An exposed strand flanked by hydrophobic side chains and scattered charges poses a double problem: a binder must cover the greasy surface without leaving buried polar groups unpaired. Here that site belongs to an Asp23 family protein from Actinomycetes, and the binder is a 71-residue miniprotein.

Target: MTAAEAAEKIVGALESVDGLRPATWPVERTAAAVDLSPEVVRIRLIATRLPIPPLLDRATEVVRPVLAGTEWANARLRLVVTDLDGAAFA

Starting binder: NRNEQLELGGGPFSLYGIFLQMYLRLRELIGKEASFAAKRRVGAELIYQVFGVPHRELLEKFLAHVKEMDQ

Here is the predicted structure of the unmutated complex.
């Protein structure tokens, strides 16, 4: 599985997490939200609900199975919330 | 510090983007001239809403950023 294919599967898994979305705007931005390396898989996220920590726990639960059996299975998973949608306060 | 991160729950946070949105919310709720005590009380509520727990260190970092942003 290529890094691009893995990134797409990760973004797809994250669709199940209400309150988070990948930091993506254009189509290429889907791959830029996810950085895959042997040491670290980093995912850039925007929070749309609060509080944030339970959302990150859910995200971890859906992303880890995607990485299982890949070259990134042993990478550390870093979920970086880069922004908060102001509507989250509504 | 734009790249400052704090690990809470399932991973690190980028505090710059989060604190910016919290600052905008604070300014909707209270004015720039509000007392420090008022800013601290509202800031503590925003920290709790965002991070799910009271957090003195994060609150102090947020209030420092509010002071900088109010410049």
């Amino acid at each position: 599985m290529t890094a691009a294919e893995a990134a797409e599967k990760i973004v797809g898994a994250l669709e199940s997490v209400d309150g988070l979305r990948p930091a993506t705007w254009p189509v290429e931005r889907t791959a830029a939200a996810v950085d895959l390396s042997p040491e670290v898989v980093r995912i850039r996220l925007i929070a749309t609900r609060l509080p944030i920590p339970p959302l990150l726990d859910r995200a971890t639960e859906v992303v880890r199975p995607v990485l299982a059996g890949t070259e990134w299975a042993n990478a550390r998973l870093r979920l970086v919330v880069t922004d908060l949608d102001g509507a989250a306060f509504a | 510090n734009r790249n400052e991160q704090l690990e809470l729950g399932g991973g690190p946070f980028s505090l710059y983007g989060i604190f910016l949105q919290m600052y905008l919310r604070l300014r909707e709720l209270i004015g720039k001239e509000a007392s420090f005590a008022a800013k601290r009380r509202v800031g503590a509520e925003l920290i709790y809403q965002v991070f799910g727990v009271p957090h003195r260190e994060l609150l102090e970092k947020f209030l420092a950023h509010v002071k900088e942003m109010d410049q």

All structures and binding outcomes here are computed predictions, not measurements. The starting binder is the first running best, and mutations carry forward only when a variant beats the running best. Residues belong to the binder unless marked as the target's.

## Variant 1

S14 hydrogen-bonds to target V81, backbone to backbone, and touches target T82; Q21 rests on target L84. How should S14N with Q21V rank against the running best?

Prediction: About level. The contacts persist, probably because backbone pairing and a modest nonpolar contact need neither original side chain.

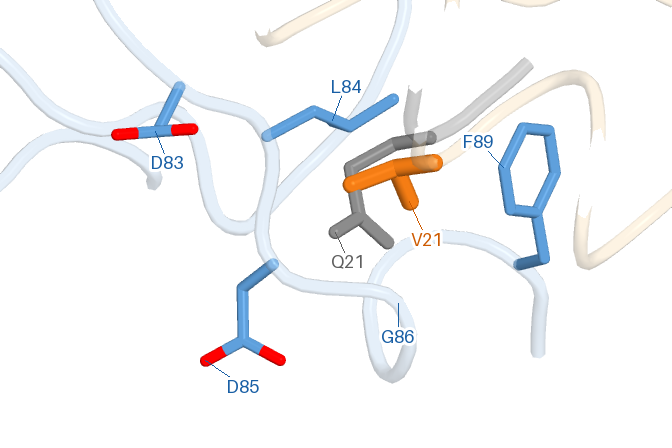
Q21V near target L84 and F89, with the old side chain gray, the new one orange and target residues blue. Dashes in these pictures mark polar contacts in a single prediction; the text counts only contacts that most of the models share.

## Variant 2

M22 grazes target F89, and R25 lies against it. What do M22E and R25W do to affinity?

Prediction: They reduce it sharply. No reliable pose emerges. Either the charge or the bulky indole may suit this hydrophobic patch poorly.

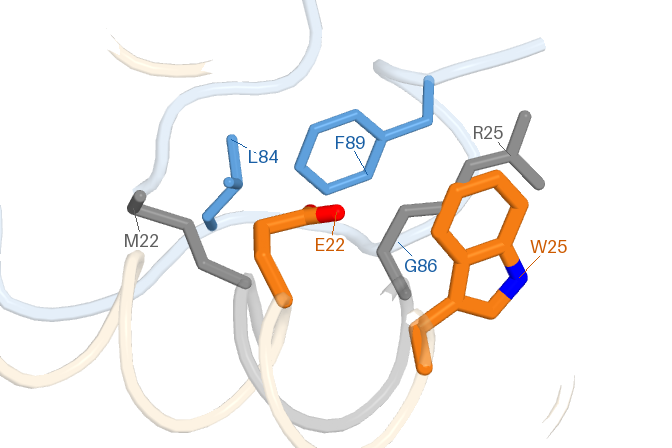
M22E and R25W laid onto the earlier pose, near target L84, G86 and F89.

## Variant 3

R25 and L46 both contact target F89. Do R25L and L46Y improve affinity?

Prediction: No, it drops steeply. Both still reach target F89, but the binder shifts, bringing Q5 onto target L56 and I18 onto target L84. The reshaped side chains may seat it less well.

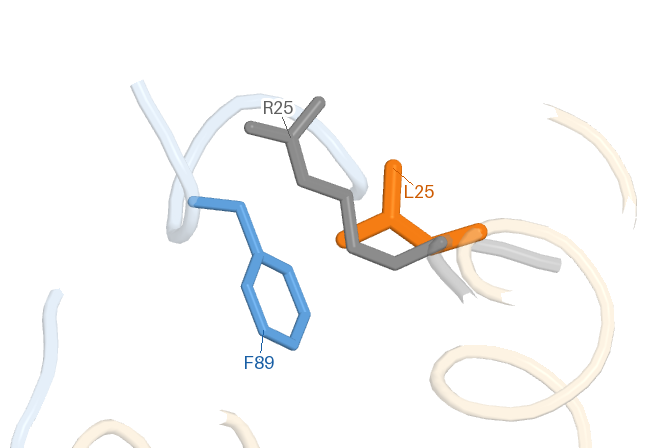
R25L beside target F89.

## Variant 4

R25 leans on target F89, while Q49 brushes target L50, P51 and F89. How do R25S and Q49A alter recognition?

Prediction: It worsens greatly. S25 still meets target F89, but A49 does not; I18 leaves target V81, and V50 stops packing against target I52. The shorter side chains may loosen the whole interface.

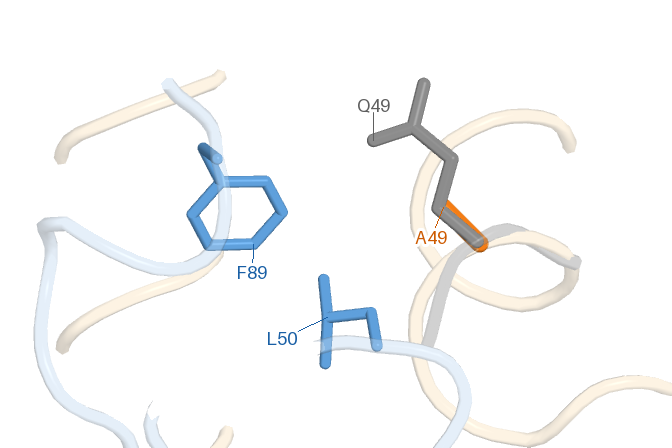
Q49A near target L50 and F89.

## Variant 5

Q5 skims target R78 and V80, and L46 contacts target F89. Briefly: Q5E with L46T, and binding?

Prediction: Essentially no effect. E5 forms salt bridges with target R42 and R78, T46 retains its contact, and Q49 settles against target L50 and F89. Exposed salt bridges may barely repay the cost of shedding water.

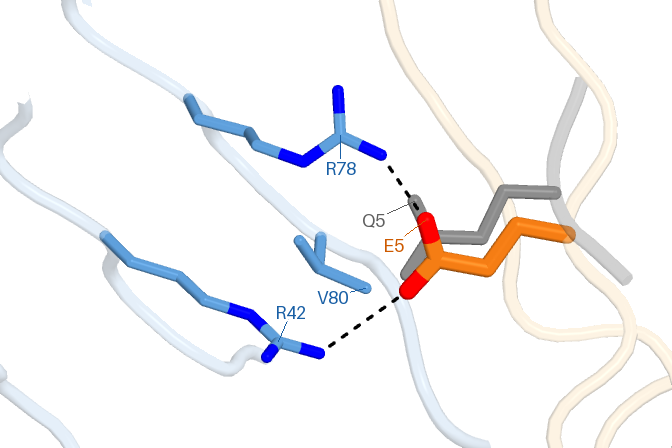
Q5E near target R42, R78 and V80.

## Variant 6

G10 has no lasting contact. V50 nestles among target L50, I52 and F89, sharing a backbone hydrogen bond with target I52. Which way does affinity move with G10E and V50W?

Prediction: Far downward. The binder finds no dependable placement, plausibly because tryptophan overfills the valine's space.

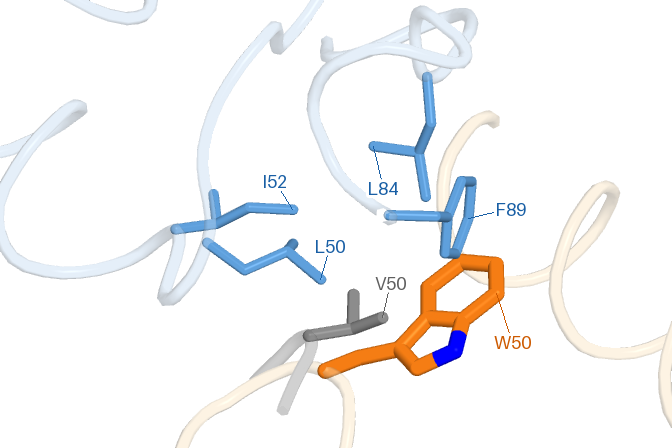
V50W among target L50, I52, L84 and F89.

## Variant 7

Q21 contacts target L84, and R25 target F89. Where does Q21L with R25N rank?

Prediction: Far below the running best. Its pose is uncertain. Asparagine lacks arginine's long stem and positive charge, both of which can suit an aromatic ring, though Q21L may contribute.

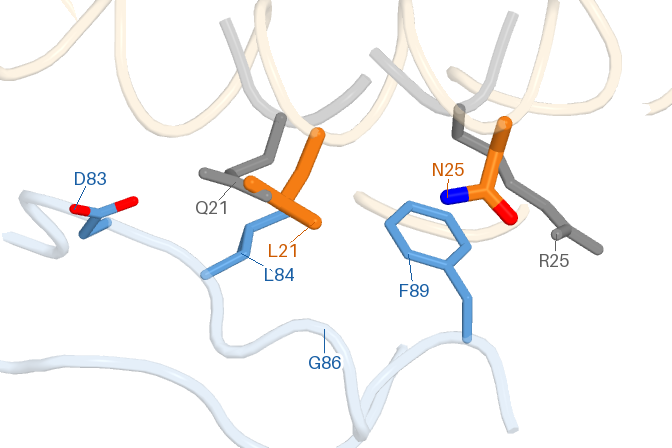
Q21L and R25N near target D83, L84, G86 and F89.

## Variant 8

Q49 lightly touches target L50, P51 and F89, beside V50 in its hydrophobic niche. What do Q49V and V50Y do to affinity?

Prediction: They reduce it greatly. No convincing complex forms in the model. Like tryptophan, tyrosine may be too large for position 50.

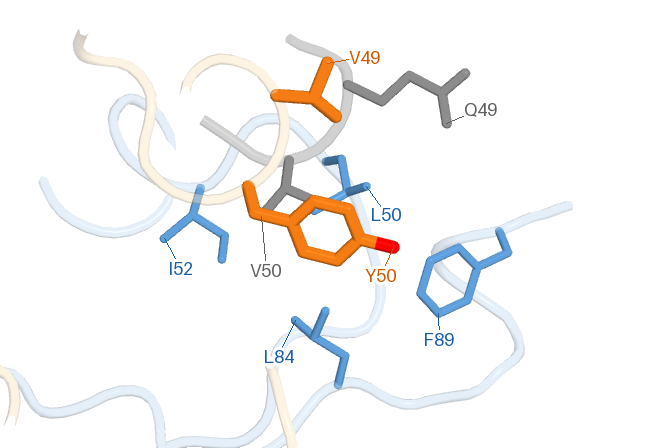
Q49V and V50Y near target L50, I52, L84 and F89.

## Variant 9

M22 just reaches target F89, and loop residue G52 grazes target P51. Do M22V and G52F improve affinity?

Prediction: No, it falls sharply. V22 brushes target L84 and F89, while F52 covers target P51 and P53. These contacts do not explain the loss; perhaps the loop needs glycine's flexibility.

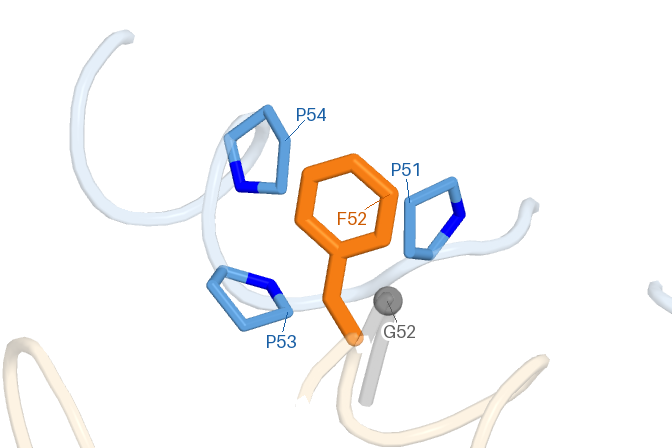
G52F beside target P51, P53 and P54.

## Variant 10

G10 lacks a steady partner, and I18 rests on target V81. How do G10L and I18W alter recognition?

Prediction: It becomes much worse. L10 stays free, while W18 contacts target I52, V81 and L84 and hydrogen-bonds to the target's V81 backbone. The pose shifts and V50 loses its packing against target I52, suggesting that the indole acts as a wedge.

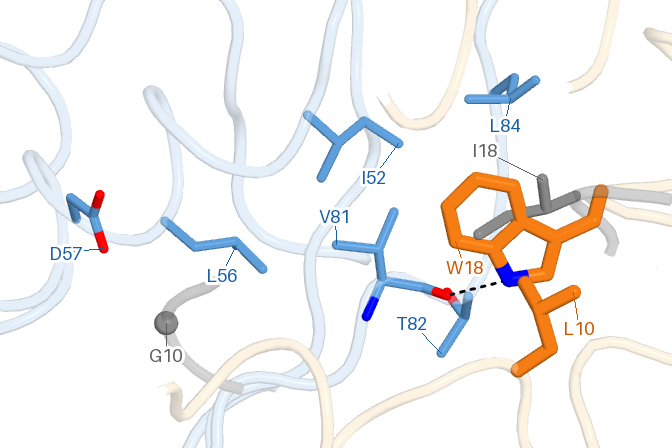
I18W and G10L, with target I52, L56, V81 and L84.

## Variant 11

G10 makes no stable contact; S14 pairs with target V81 and touches target T82. In short, how do G10D and S14N affect binding?

Prediction: Hardly at all. D10 grazes target R78, N14 only skims the target strand, and I18 gains target L84. Small gains and losses may cancel.

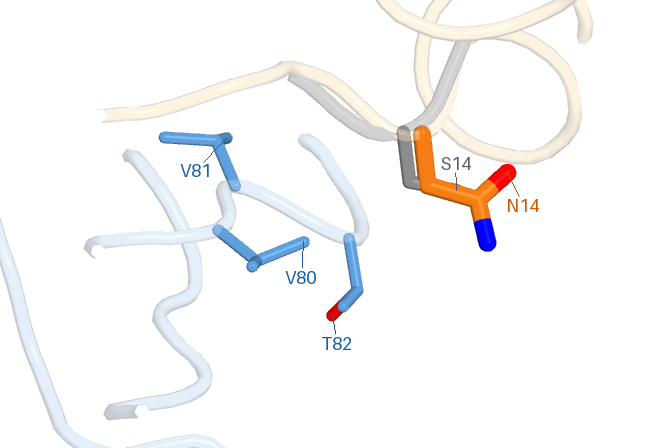
S14N beside target V80, V81 and T82.

## Variant 12

Q21 and R25, one helical turn apart, meet target L84 and F89 respectively. Which direction does affinity take with Q21W and R25F?

Prediction: Steeply downward. No pose is trustworthy. Two aromatic rings may crowd this helix face, or losing arginine may itself be costly.

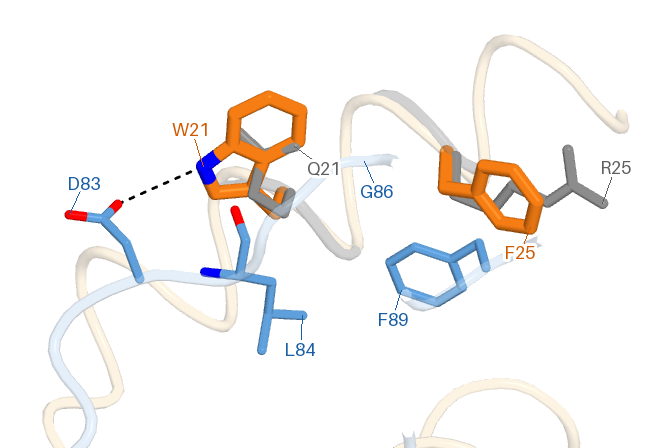
Q21W and R25F near target D83, L84, G86 and F89.

## Variant 13

Q21 lies on target L84, and L46 on target F89. How should Q21I with L46V rank?

Prediction: Below the running best. Both contacts survive, and Q49 closes on target F89. The contacts leave the decline unexplained, especially since variants 1 and 5 tolerate similarly branched residues here.

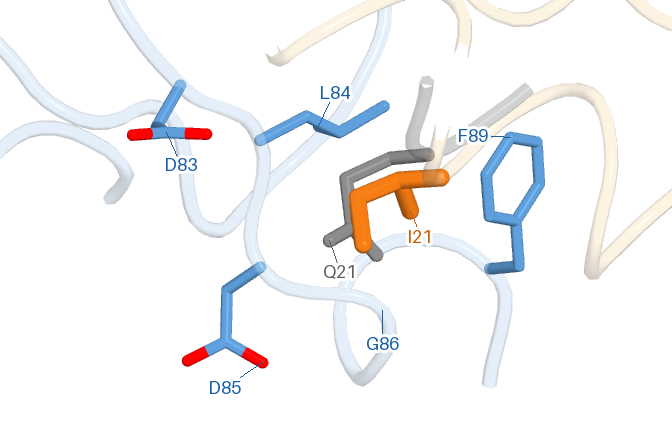
Q21I near target D83, L84 and F89.

## Variant 14

F13 covers target I52, L56 and V81; Q49 skims target L50, P51 and F89. What do F13V and Q49Y do to affinity?

Prediction: They lower it greatly. Y49 presses against target L50 and F89, but V13 has no stable contact and V50 no longer packs against target I52. Valine is probably too short to replace the ring.

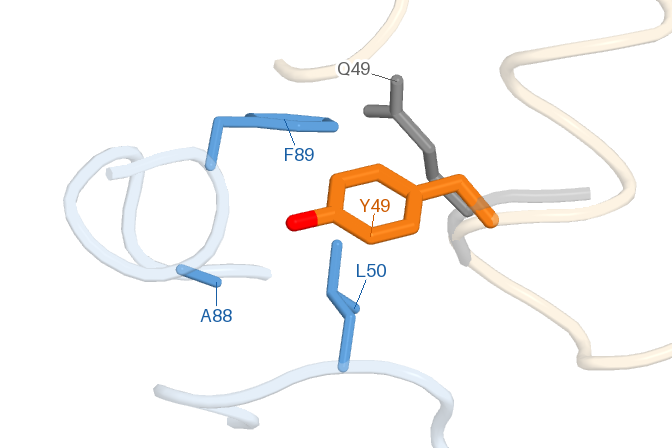
Q49Y near target L50, A88 and F89.

## Variant 15

V50 sits among target L50, I52 and F89, and F51 brushes target P51 and P53. Do V50R and F51Q improve affinity?

Prediction: No, it drops heavily. The binder cannot be placed reliably. Charge in a hydrophobic niche is a likely cause, though losing F51 could also unsettle the fold.

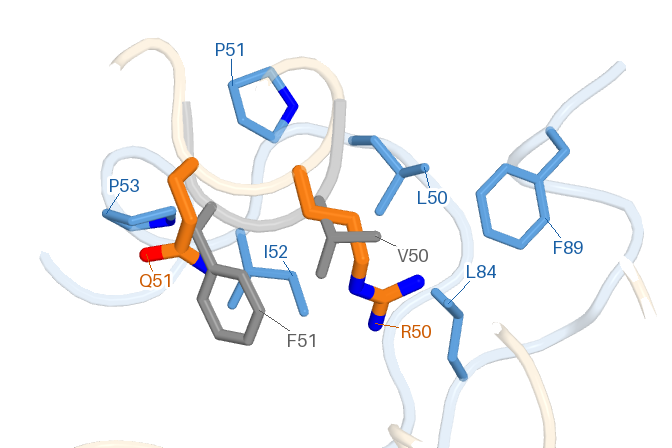
V50R and F51Q laid onto the earlier pose, near target L50, P51, I52, P53 and F89.

## Variant 16

L8 has no regular target partner, while V50 touches target L50, I52 and F89. How do L8F and V50M alter recognition?

Prediction: It worsens severely. F8 reaches target I52. M50 keeps the backbone bond but trades target F89 for target L84, hinting that shape matters as well as hydrophobicity.

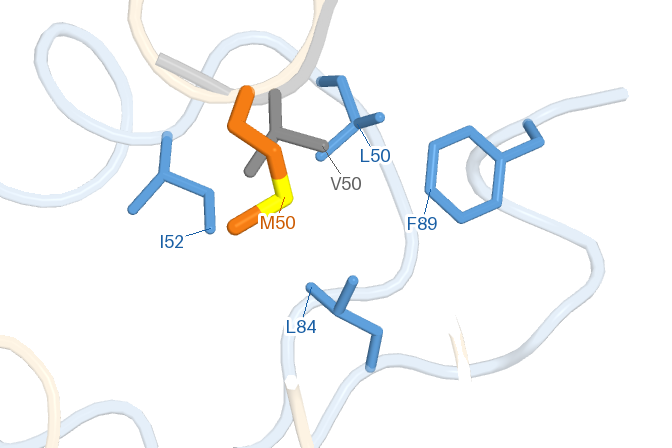
V50M among target L50, I52, L84 and F89.

## Variant 17

Q5 grazes target R78 and V80, and F13 spans target I52, L56 and V81. Briefly: Q5R with F13Y, and binding?

Prediction: It improves, and this variant becomes the running best. R5 has no steady contact, Y13 retains only target I52, and I18 and V50 both gain target L84. Subtle repacking may help, but neither mutation can be credited alone.

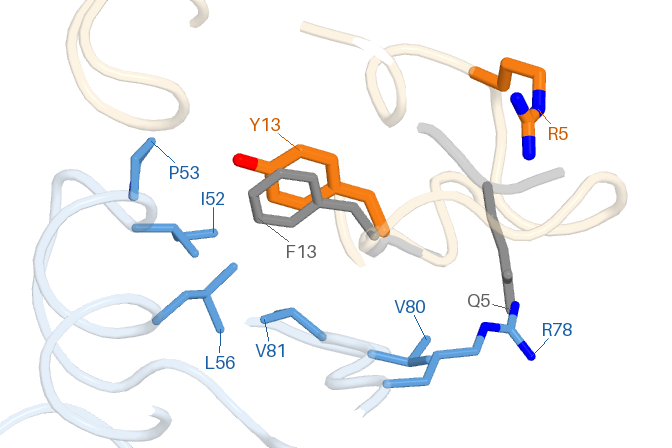
F13Y and Q5R, with target I52, L56, R78, V80 and V81.

## Variant 18

G11 lightly touches target R78 and V80, as G17 does target T82 and D83. Which way does affinity move when G11Y and G17P are added?

Prediction: Upward, giving a new running best. Y11 lies against target L56 and L79 and hydrogen-bonds to target D57, while P17 meets target D83. P12 gains target R78, L79 and V80, although I18 loses target V81 and V50 loses target L84. Tyrosine may suit this mixed surface, and proline may stiffen the start of its helix; their effects are not separated.

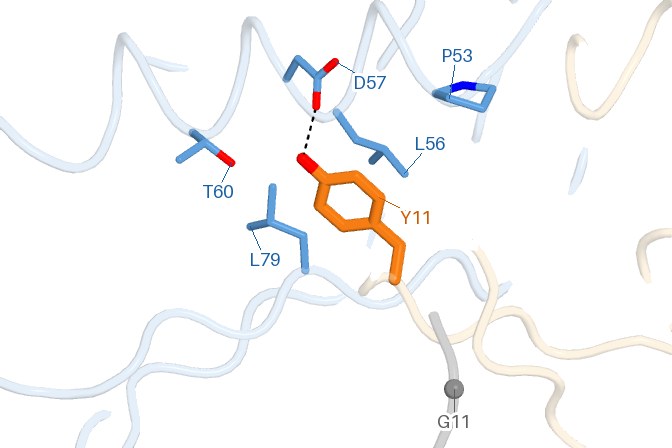
G11Y near target L56, D57 and L79, with the old binder laid onto the new pose.

## What this target wants

The overall best is variant 18, carrying Q5R, G11Y, F13Y and G17P. It is predicted to bind far better than the start, with a confidently modelled interface.

Final binder: NRNERLELGGYPYSLYPIFLQMYLRLRELIGKEASFAAKRRVGAELIYQVFGVPHRELLEKFLAHVKEMDQ

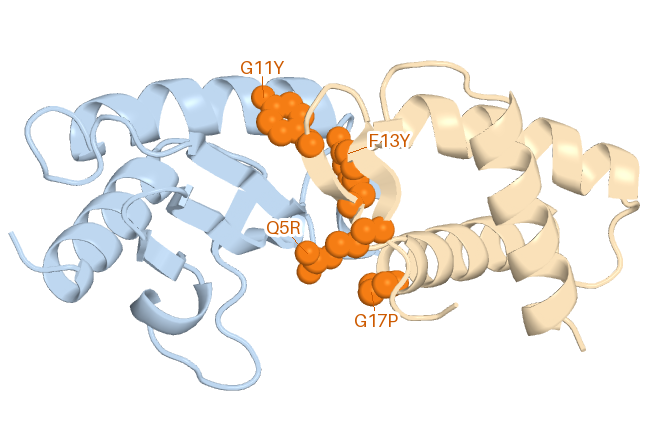
The final complex, with the target pale blue, the binder pale orange and side chains that differ from the start as orange spheres.

The predictions favor a binder strand whose P12 and S14 backbones hydrogen-bond to target V81, with aromatic side chains alongside. In the final model, Y13 covers target I52, L56 and V81, while Y11 combines hydrophobic packing with a bond to target D57. Nearby, R5 touches target V80 and E7 forms a salt bridge with target R78.

On the helices, they favor proline at 17 against target D83, medium-sized residues at 18 and 21 against target L84, and R25 and L46 around target F89. Compact, hydrophobic V50 fits among target L50, I52 and F89.

Every variant replacing R25 or V50 is predicted to bind far worse, though each carries a second mutation. With the same caveat, the predictions argue against tryptophan at 18 or 21, a small residue at 13 and a bulky one at 52.